Side chain replacements in a minibinder against an ASCH domain-containing protein

The target, an ASCH domain-containing protein from Alphaproteobacteria: MVAYSFAPMFAEAVASLAKRQTVRAFRKRHARPGEALQLYTSMRTRSCRKLLAVDPVCVDLRHILIAHGALQPLFISIEGRDLDRDEIEAFAIADGFGGGAEPDGLAADRMADFWLRHHGAESFGGVVIRWEPRA

The starting binder, 65 residues long: SLEEEVKSNPELREIVKRVKKELKKYVKEKAKDEGIKDAKEYYKELLNRVLRFLLNDYVAKFALQ

Predicted complex (target, then binder):
Amino acid sequence: MVAYSFAPMFAEAVASLAKRQTVRAFRKRHARPGEALQLYTSMRTRSCRKLLAVDPVCVDLRHILIAHGALQPLFISIEGRDLDRDEIEAFAIADGFGGGAEPDGLAADRMADFWLRHHGAESFGGVVIRWEPRA
Amino acid sequence: SLEEEVKSNPELREIVKRVKKELKKYVKEKAKDEGIKDAKEYYKELLNRVLRFLLNDYVAKFALQ
């Protein structure tokens, strides 16, 4: 069982299952398919809150490389395959950048803006972890 | 050429340096988890695609000035 913490801005998306994936840096242990995930916001603080009543199950763990630019929003490569424009948009929605019922603009642009602000390098290599609710 | 453009631009040289460092880390981690693959060729091909993306973005930024 592996725990992941999310910034408050993603809490509703995770709780509603609109966000069912996360991109993380390489480390010794990530969740593997079949393992339960404990998903929190504000871990290790007084505001720590579990985001799902029933722990979801990891269904996928893949290597991912992301590059971001100012005018071309994202380059995404997963397991050696580059995502096309529509796949990048779907990825960004799944990553929590969908923007609700009537979004302004593309999720890919919102994700690229987030990555530009929160990551110092033009590219990032890590893993994407995906989960589904328990049946 | 891409090499000549990078050579003449200190900002681009730093971008390429950072990207190379990150991609070496990525390929190393990927190689640990997968079977036989030519990691050197994989790195070179991936680097070329990433740098082409970033160079196009960089050039397009100046075209809007």
């Amino acid at each position: 069982m592996v725990a992941y913490s999310f910034a408050p801005m993603f809490a509703e998306a995770v709780a509603s299952l609109a966000k069912r994936q996360t991109v993380r840096a390489f480390r010794k242990r990530h969740a593997r398919p079949g393992e339960a995930l404990q998903l929190y916001t504000s871990m290790r603080t007084r505001s720590c809150r579990k985001l799902l009543a029933v722990d979801p199950v990891c269904v996928d763990l893949r290597h991912i490389l992301i590059a971001h630019g100012a005018l071309q929003p994202l380059f995404i490569s997963i397991e050696g395959r580059d995502l096309d424009r529509d796949e990048i948009e779907a990825f960004a929605i799944a990553d929590g950048f969908g923007g609700g019922a009537e979004p302004d603009g593309l999720a890919a642009d919102r994700m690229a803006d987030f990555w530009l602000r929160h990551h110092g390098a033009e590219s990032f290599g890590g893993v994407v972890i995906r989960w589904e609710p328990r049946a | 050429s891409l090499e000549e453009e990078v050579k003449s631009n200190p900002e681009l040289r730093e971008i390429v340096k950072r990207v190379k460092k990150e991609l070496k880390k990525y390929v190393k981690e990927k190689a640990k988890d997968e079977g036989i693959k030519d990691a050197k060729e994989y790195y070179k091909e991936l680097l070329n695609r990433v740098l082409r993306f970033l160079l196009n973005d960089y050039v397009a930024k100046f075209a809007l000035q």

The binder's second and third helices face target strands carrying H63, L65 and F75, along with loops that include F26, G69 to Q72, E79, D82 and E122. All structures and changes in binding here come from prediction, not experiment. Each mutant is made from the best design so far and compared with it.

Binder K61, on the third helix, only grazes target L71. What does K61L do?

Result: The replacement is computed to be neutral and is not kept. Leucine rests against L71, apparently adding too little to matter.

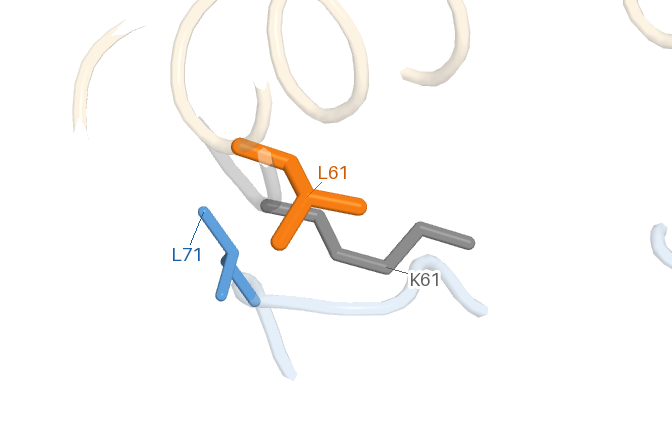
K61L beside target L71, with the old side chain gray, the new one orange and target residues blue. The close-ups each come from a single predicted structure, whose polar contacts are dashed; some don't hold up in repeat predictions, and the text doesn't count them.

Binder V50 lies against target F75. How does V50I fare?

Result: It is computed to be unfavorable. Isoleucine keeps F75 and also reaches target L65, so the contacts do not explain the setback.

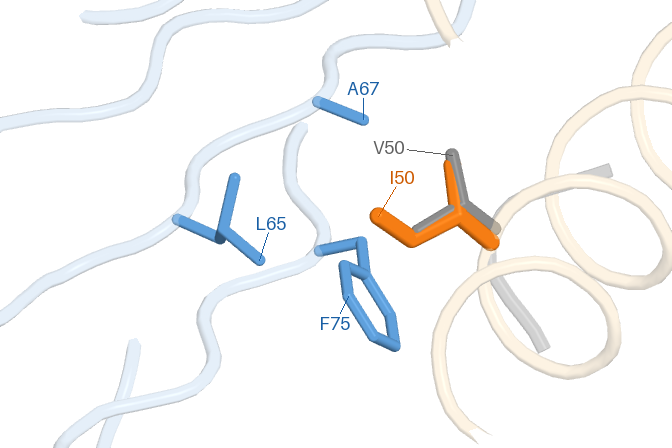
V50I with target L65, A67 and F75.

Binder R49 touches target F75 and forms a salt bridge with D82. What follows from R49Y?

Result: This mutant is computed to be strongly unfavorable, and its placement on the target is uncertain. Tyrosine has no positive charge to offer D82, a likely cause.

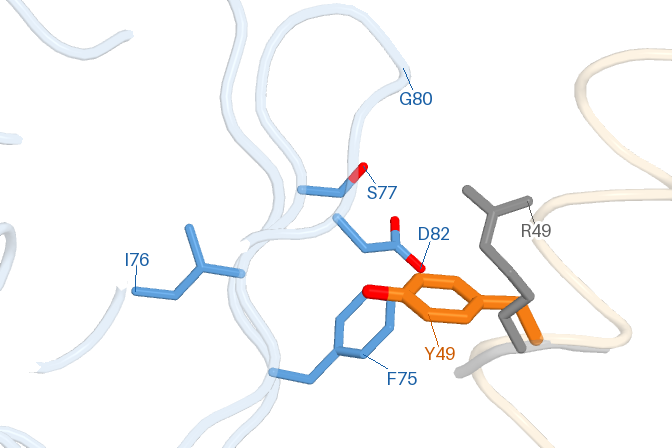
R49Y overlaid on the earlier design's pose, with target F75, S77 and D82.

Binder D57 touches target G69 and hydrogen bonds to the backbone of A70, L71 and Q72. What about D57E?

Result: The change is computed to be unfavorable. Glutamate still bonds to L71 and Q72 but loses A70, suggesting that the shorter acid fits this loop more closely.

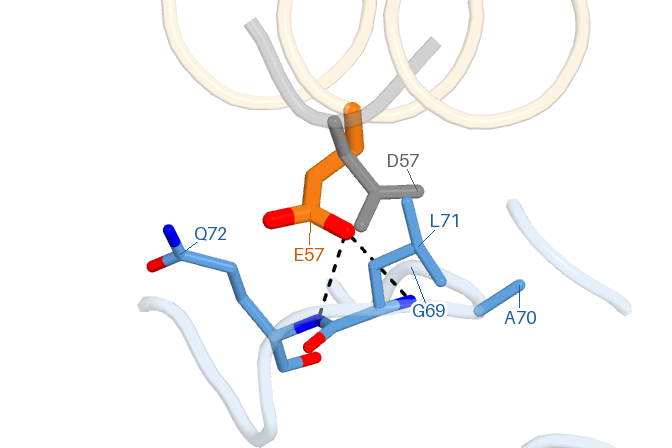
D57E with target G69, A70, L71 and Q72.

Binder E22, on the second helix, contacts target F124 and hydrogen bonds to the G125 backbone. What is the effect of E22R?

Result: Reversing the charge is computed to be unfavorable. Arginine trades those contacts for a salt bridge with target E122 and a hydrogen bond to S123. Why this exchange costs is unclear.

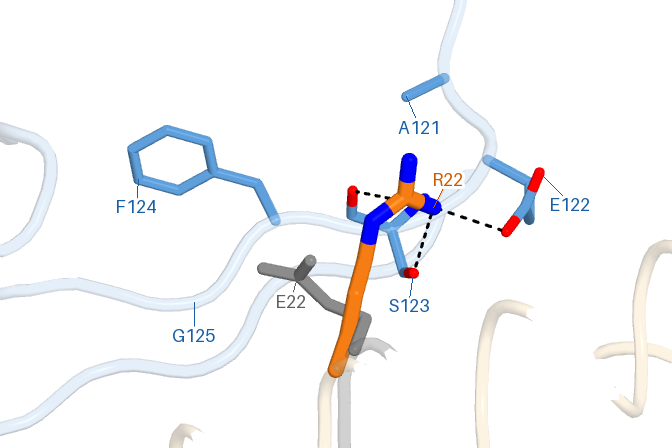
E22R with target E122, S123, F124 and G125.

Binder F53 nestles among target A67, H68, Q72, L74 and F75. How does F53V compare?

Result: Valine is computed to be unfavorable, and the complex cannot be modelled reliably. It is probably too small to fill the ring's place.

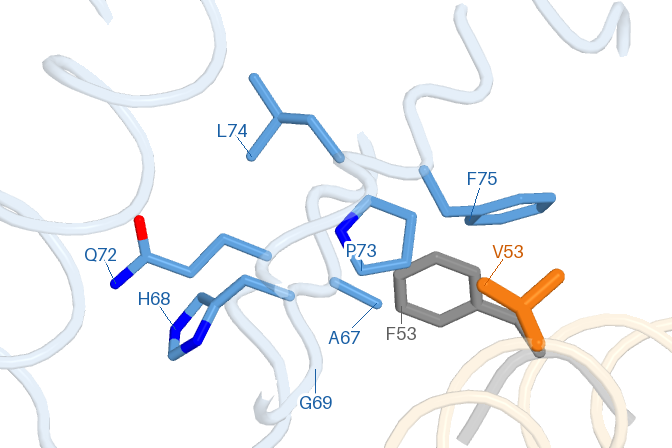
F53V with target A67, H68, Q72, L74 and F75.

Binder D57 holds the target backbone from A70 to Q72. What happens with D57Y?

Result: The effect is computed to be very unfavorable, with no dependable binding arrangement. A bulky ring presumably cannot reproduce the hydrogen bonds of a compact carboxylate.

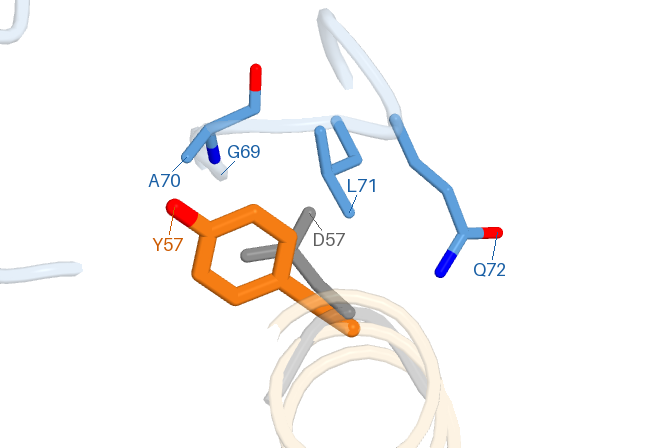
D57Y overlaid on the earlier design's pose, with target G69 to Q72.

Binder D33, on the second helix, hydrogen bonds to target H63. What does D33E do?

Result: The longer acid is computed to be unfavorable. It still touches H63 but loses the hydrogen bond, which may account for the decline.

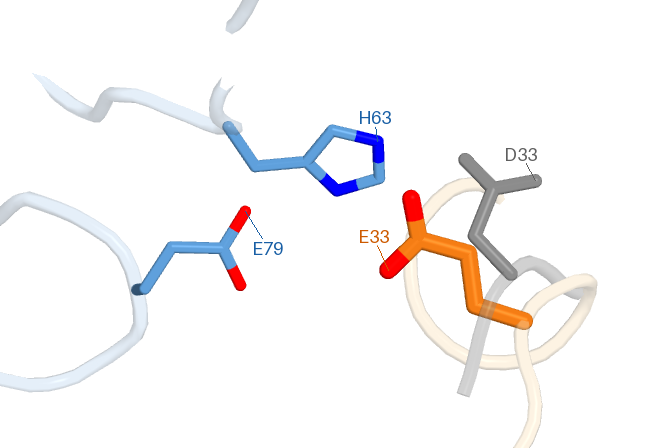
D33E with target H63 and E79.

Binder R49 leans on target F75 while pairing with D82. How does R49K fare?

Result: Lysine is computed to be unfavorable. It keeps both interactions, though binder Y42 no longer rests against target G80. Charge alone seems insufficient, and arginine's broad, flat tip may fit better.

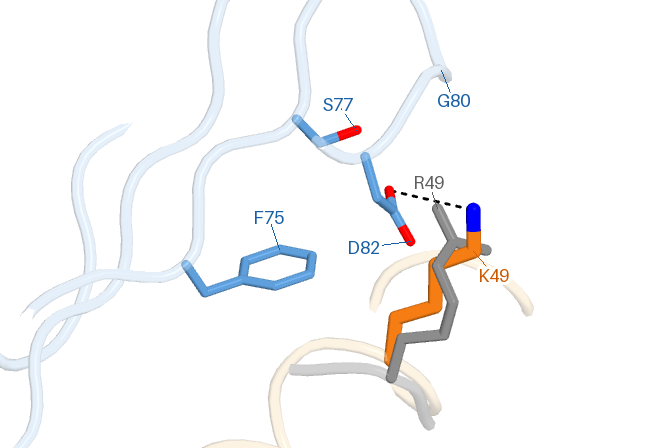
R49K with target F75, G80 and D82.

Binder E22 meets target F124 and the G125 backbone. What comes of E22F?

Result: This replacement is computed to be unfavorable, and the binder's position is in doubt. Like arginine, phenylalanine is larger and lacks the acid group, but neither difference is established as the cause.

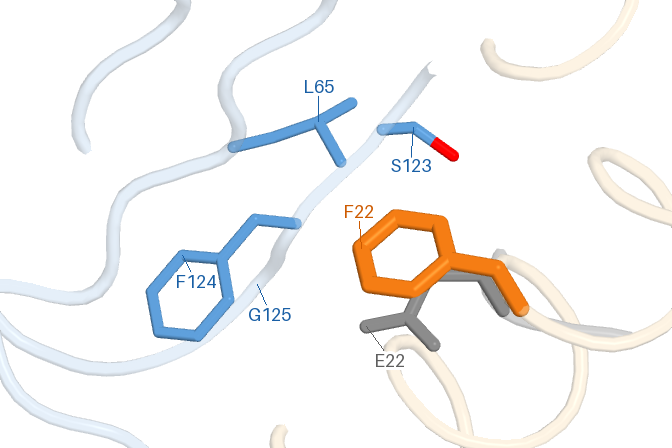
E22F with target S123, F124 and G125.

Binder K30, on the second helix, forms a salt bridge with target E79. What is the effect of K30I?

Result: The mutant is computed to be strongly favorable and becomes the best design so far. Isoleucine sits against target F26 and H63, and binder Y26 gains a hydrogen bond to the target I64 backbone. Covering those rings probably outweighs losing both the salt bridge and binder D33's hydrogen bond to H63.

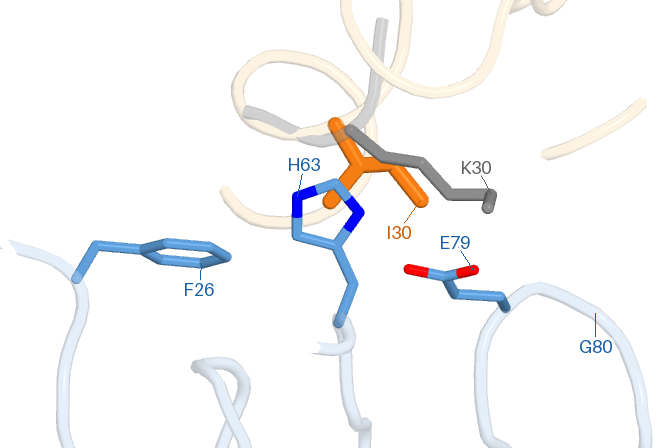
K30I with target F26, H63 and E79.

In the design carrying K30I, binder K61 contacts target L71. What does K61F do?

Result: Phenylalanine is computed to be favorable and is carried forward. It covers target A70 as well as L71, while binder Y58 gains contact with target G69, A70 and E122. The ring may cover this loop more fully than leucine, though leucine was tried before K30I.

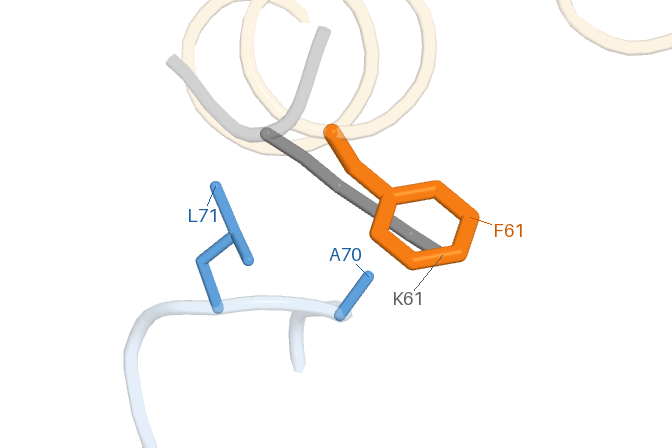
K61F with target A70 and L71.

Binder Y58 now lies along target G69, A70 and E122. How does Y58R compare?

Result: The change is computed to make little difference, so tyrosine stays. Arginine keeps G69 and A70, leaves E122 and hydrogen bonds to the target H68 backbone, perhaps an even trade.

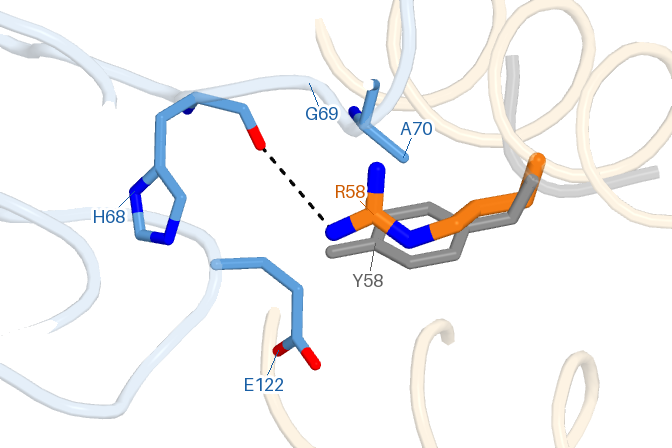
Y58R with target H68, G69, A70 and E122.

Binder L54 touches target A67 and E122. What follows from L54E?

Result: Glutamate is computed to be unfavorable. It makes only faint contact, and binder R18 loses its salt bridge with E122. An acid likely suits neither the nonpolar A67 nor the negative E122.

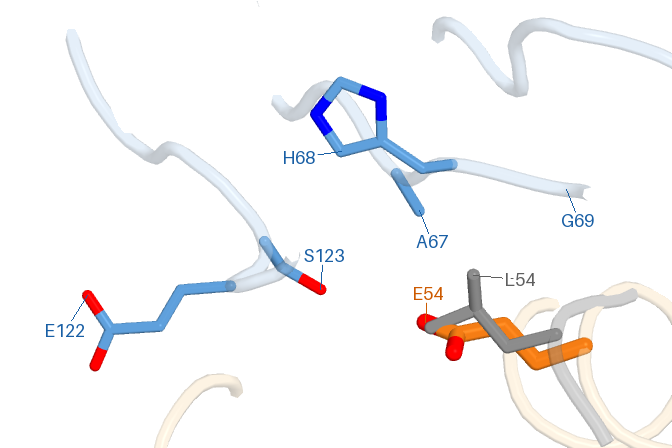
L54E with target A67, H68, E122 and S123.

Binder R49 still spans target F75 and D82. What about R49H?

Result: This mutant is computed to be highly unfavorable. Histidine hydrogen bonds to D82 but gives up the salt bridge and F75. Together, the replacements here suggest that reach, charge and shape all matter.

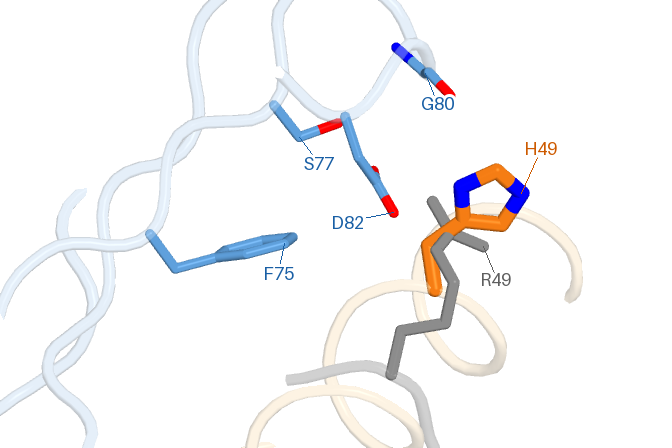
R49H with target F75 and D82.

Binder R18, on the second helix, forms a salt bridge with target E122. How does R18E fare?

Result: The reversal is computed to be unfavorable. The bridge disappears, and binder L54 parts from target A67 and E122. Repulsion between the acids plausibly loosens this region.

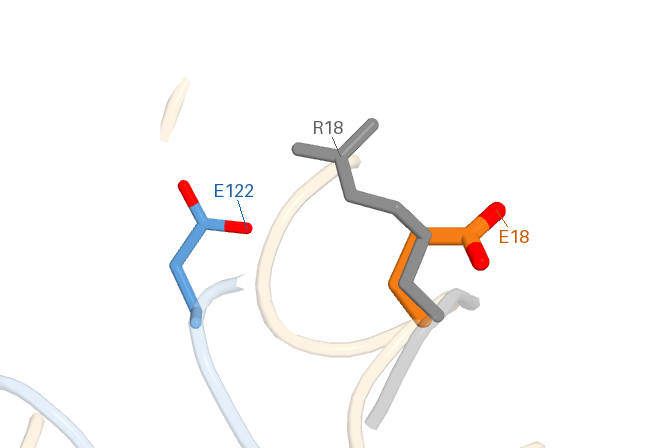
R18E with target E122.

Binder I30 rests against target F26 and H63. What does I30N do?

Result: Asparagine is computed to be strongly unfavorable. It hydrogen bonds to H63 but loses F26, and binder Y26 loses its bond to target I64. As with lysine, a polar group seems a poor substitute for nonpolar contact here.

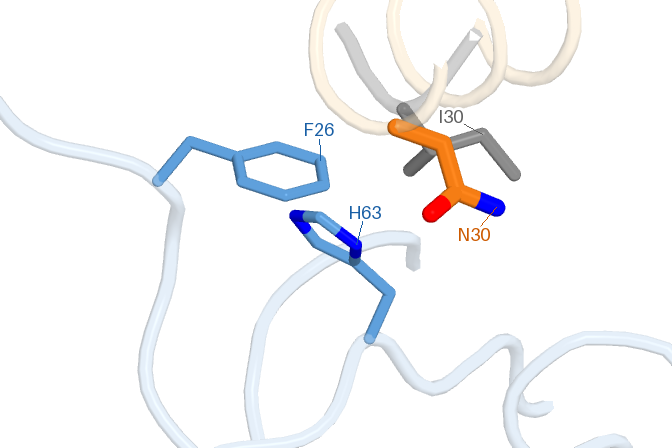
I30N with target F26 and H63.

Binder L46, on the third helix, contacts target L65. What is the effect of L46Q?

Result: The replacement is computed to be unfavorable. Glutamine only brushes L65, and binder Y26 and Y42 lose hydrogen bonds to the target backbone. A polar amide is probably a poor partner for leucine.

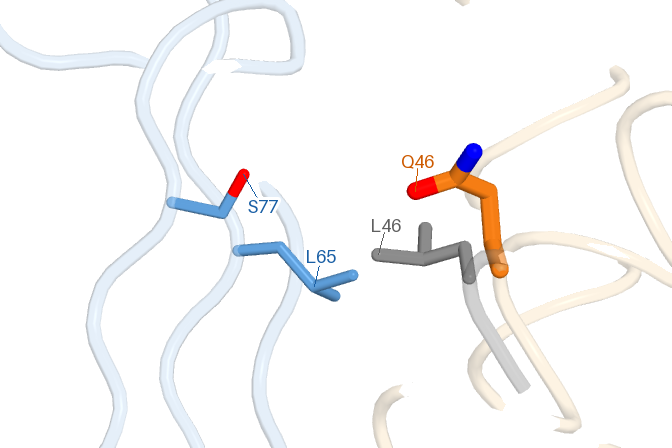
L46Q with target L65 and S77.

Binder V19, on the second helix, now only skims target E122 and S123. What comes of V19T?

Result: Threonine is computed to be favorable and is kept. It makes only slight contact with S123, while binder E22 shifts from target F124 and G125 toward A121. These contacts do not explain the gain, but they suggest that E22's original partners are dispensable.

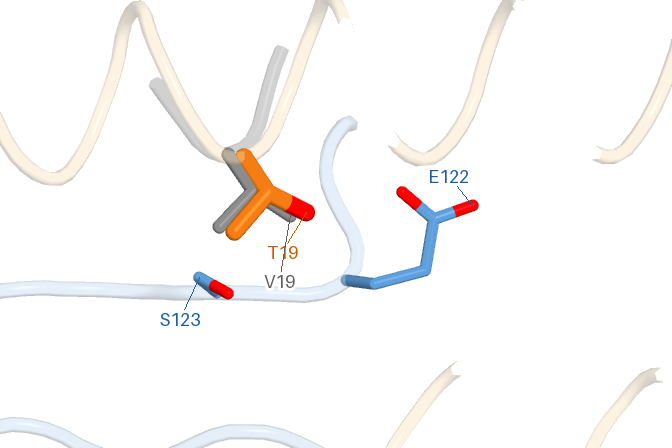
V19T with target E122 and S123.

The best design overall carries V19T, K30I and K61F. It is computed to be far more favorable than the start, and its interface is modelled with confidence.

Its sequence: SLEEEVKSNPELREIVKRTKKELKKYVKEIAKDEGIKDAKEYYKELLNRVLRFLLNDYVAFFALQ

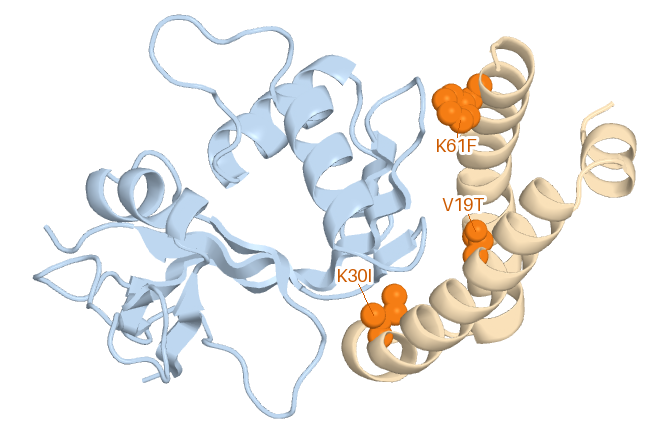
The final complex, with the target pale blue, the binder pale orange and the side chains that differ from the start as orange spheres.

Against this target, the predictions favor nonpolar contact along the strands and the neighboring rings. Binder I30 covers target F26 and H63 alongside binder Y26, which was never varied. Binder L46 meets target L65, and binder V50 and F53 lie against target F75, with F53 also reaching the adjoining loop. Binder L54 touches target A67, and an aromatic ring at binder position 61 covers target A70 and L71.

The favored polar contacts are specific: arginine at binder position 49 for target D82, arginine at 18 for target E122, and the short aspartate at 57 for the target backbone from A70 to Q72. The predictions also prefer threonine at binder position 19, glutamate at 22 and aspartate at 33, while 58 accepts tyrosine or arginine.

They argue against polar side chains at binder positions 30, 46 and 54, an acid at 18, a smaller residue at 53 and a larger one at 50 or 57. Even conservative replacements at 49 and 57 are computed to cost, and a new salt bridge or hydrogen bond does not by itself predict better binding.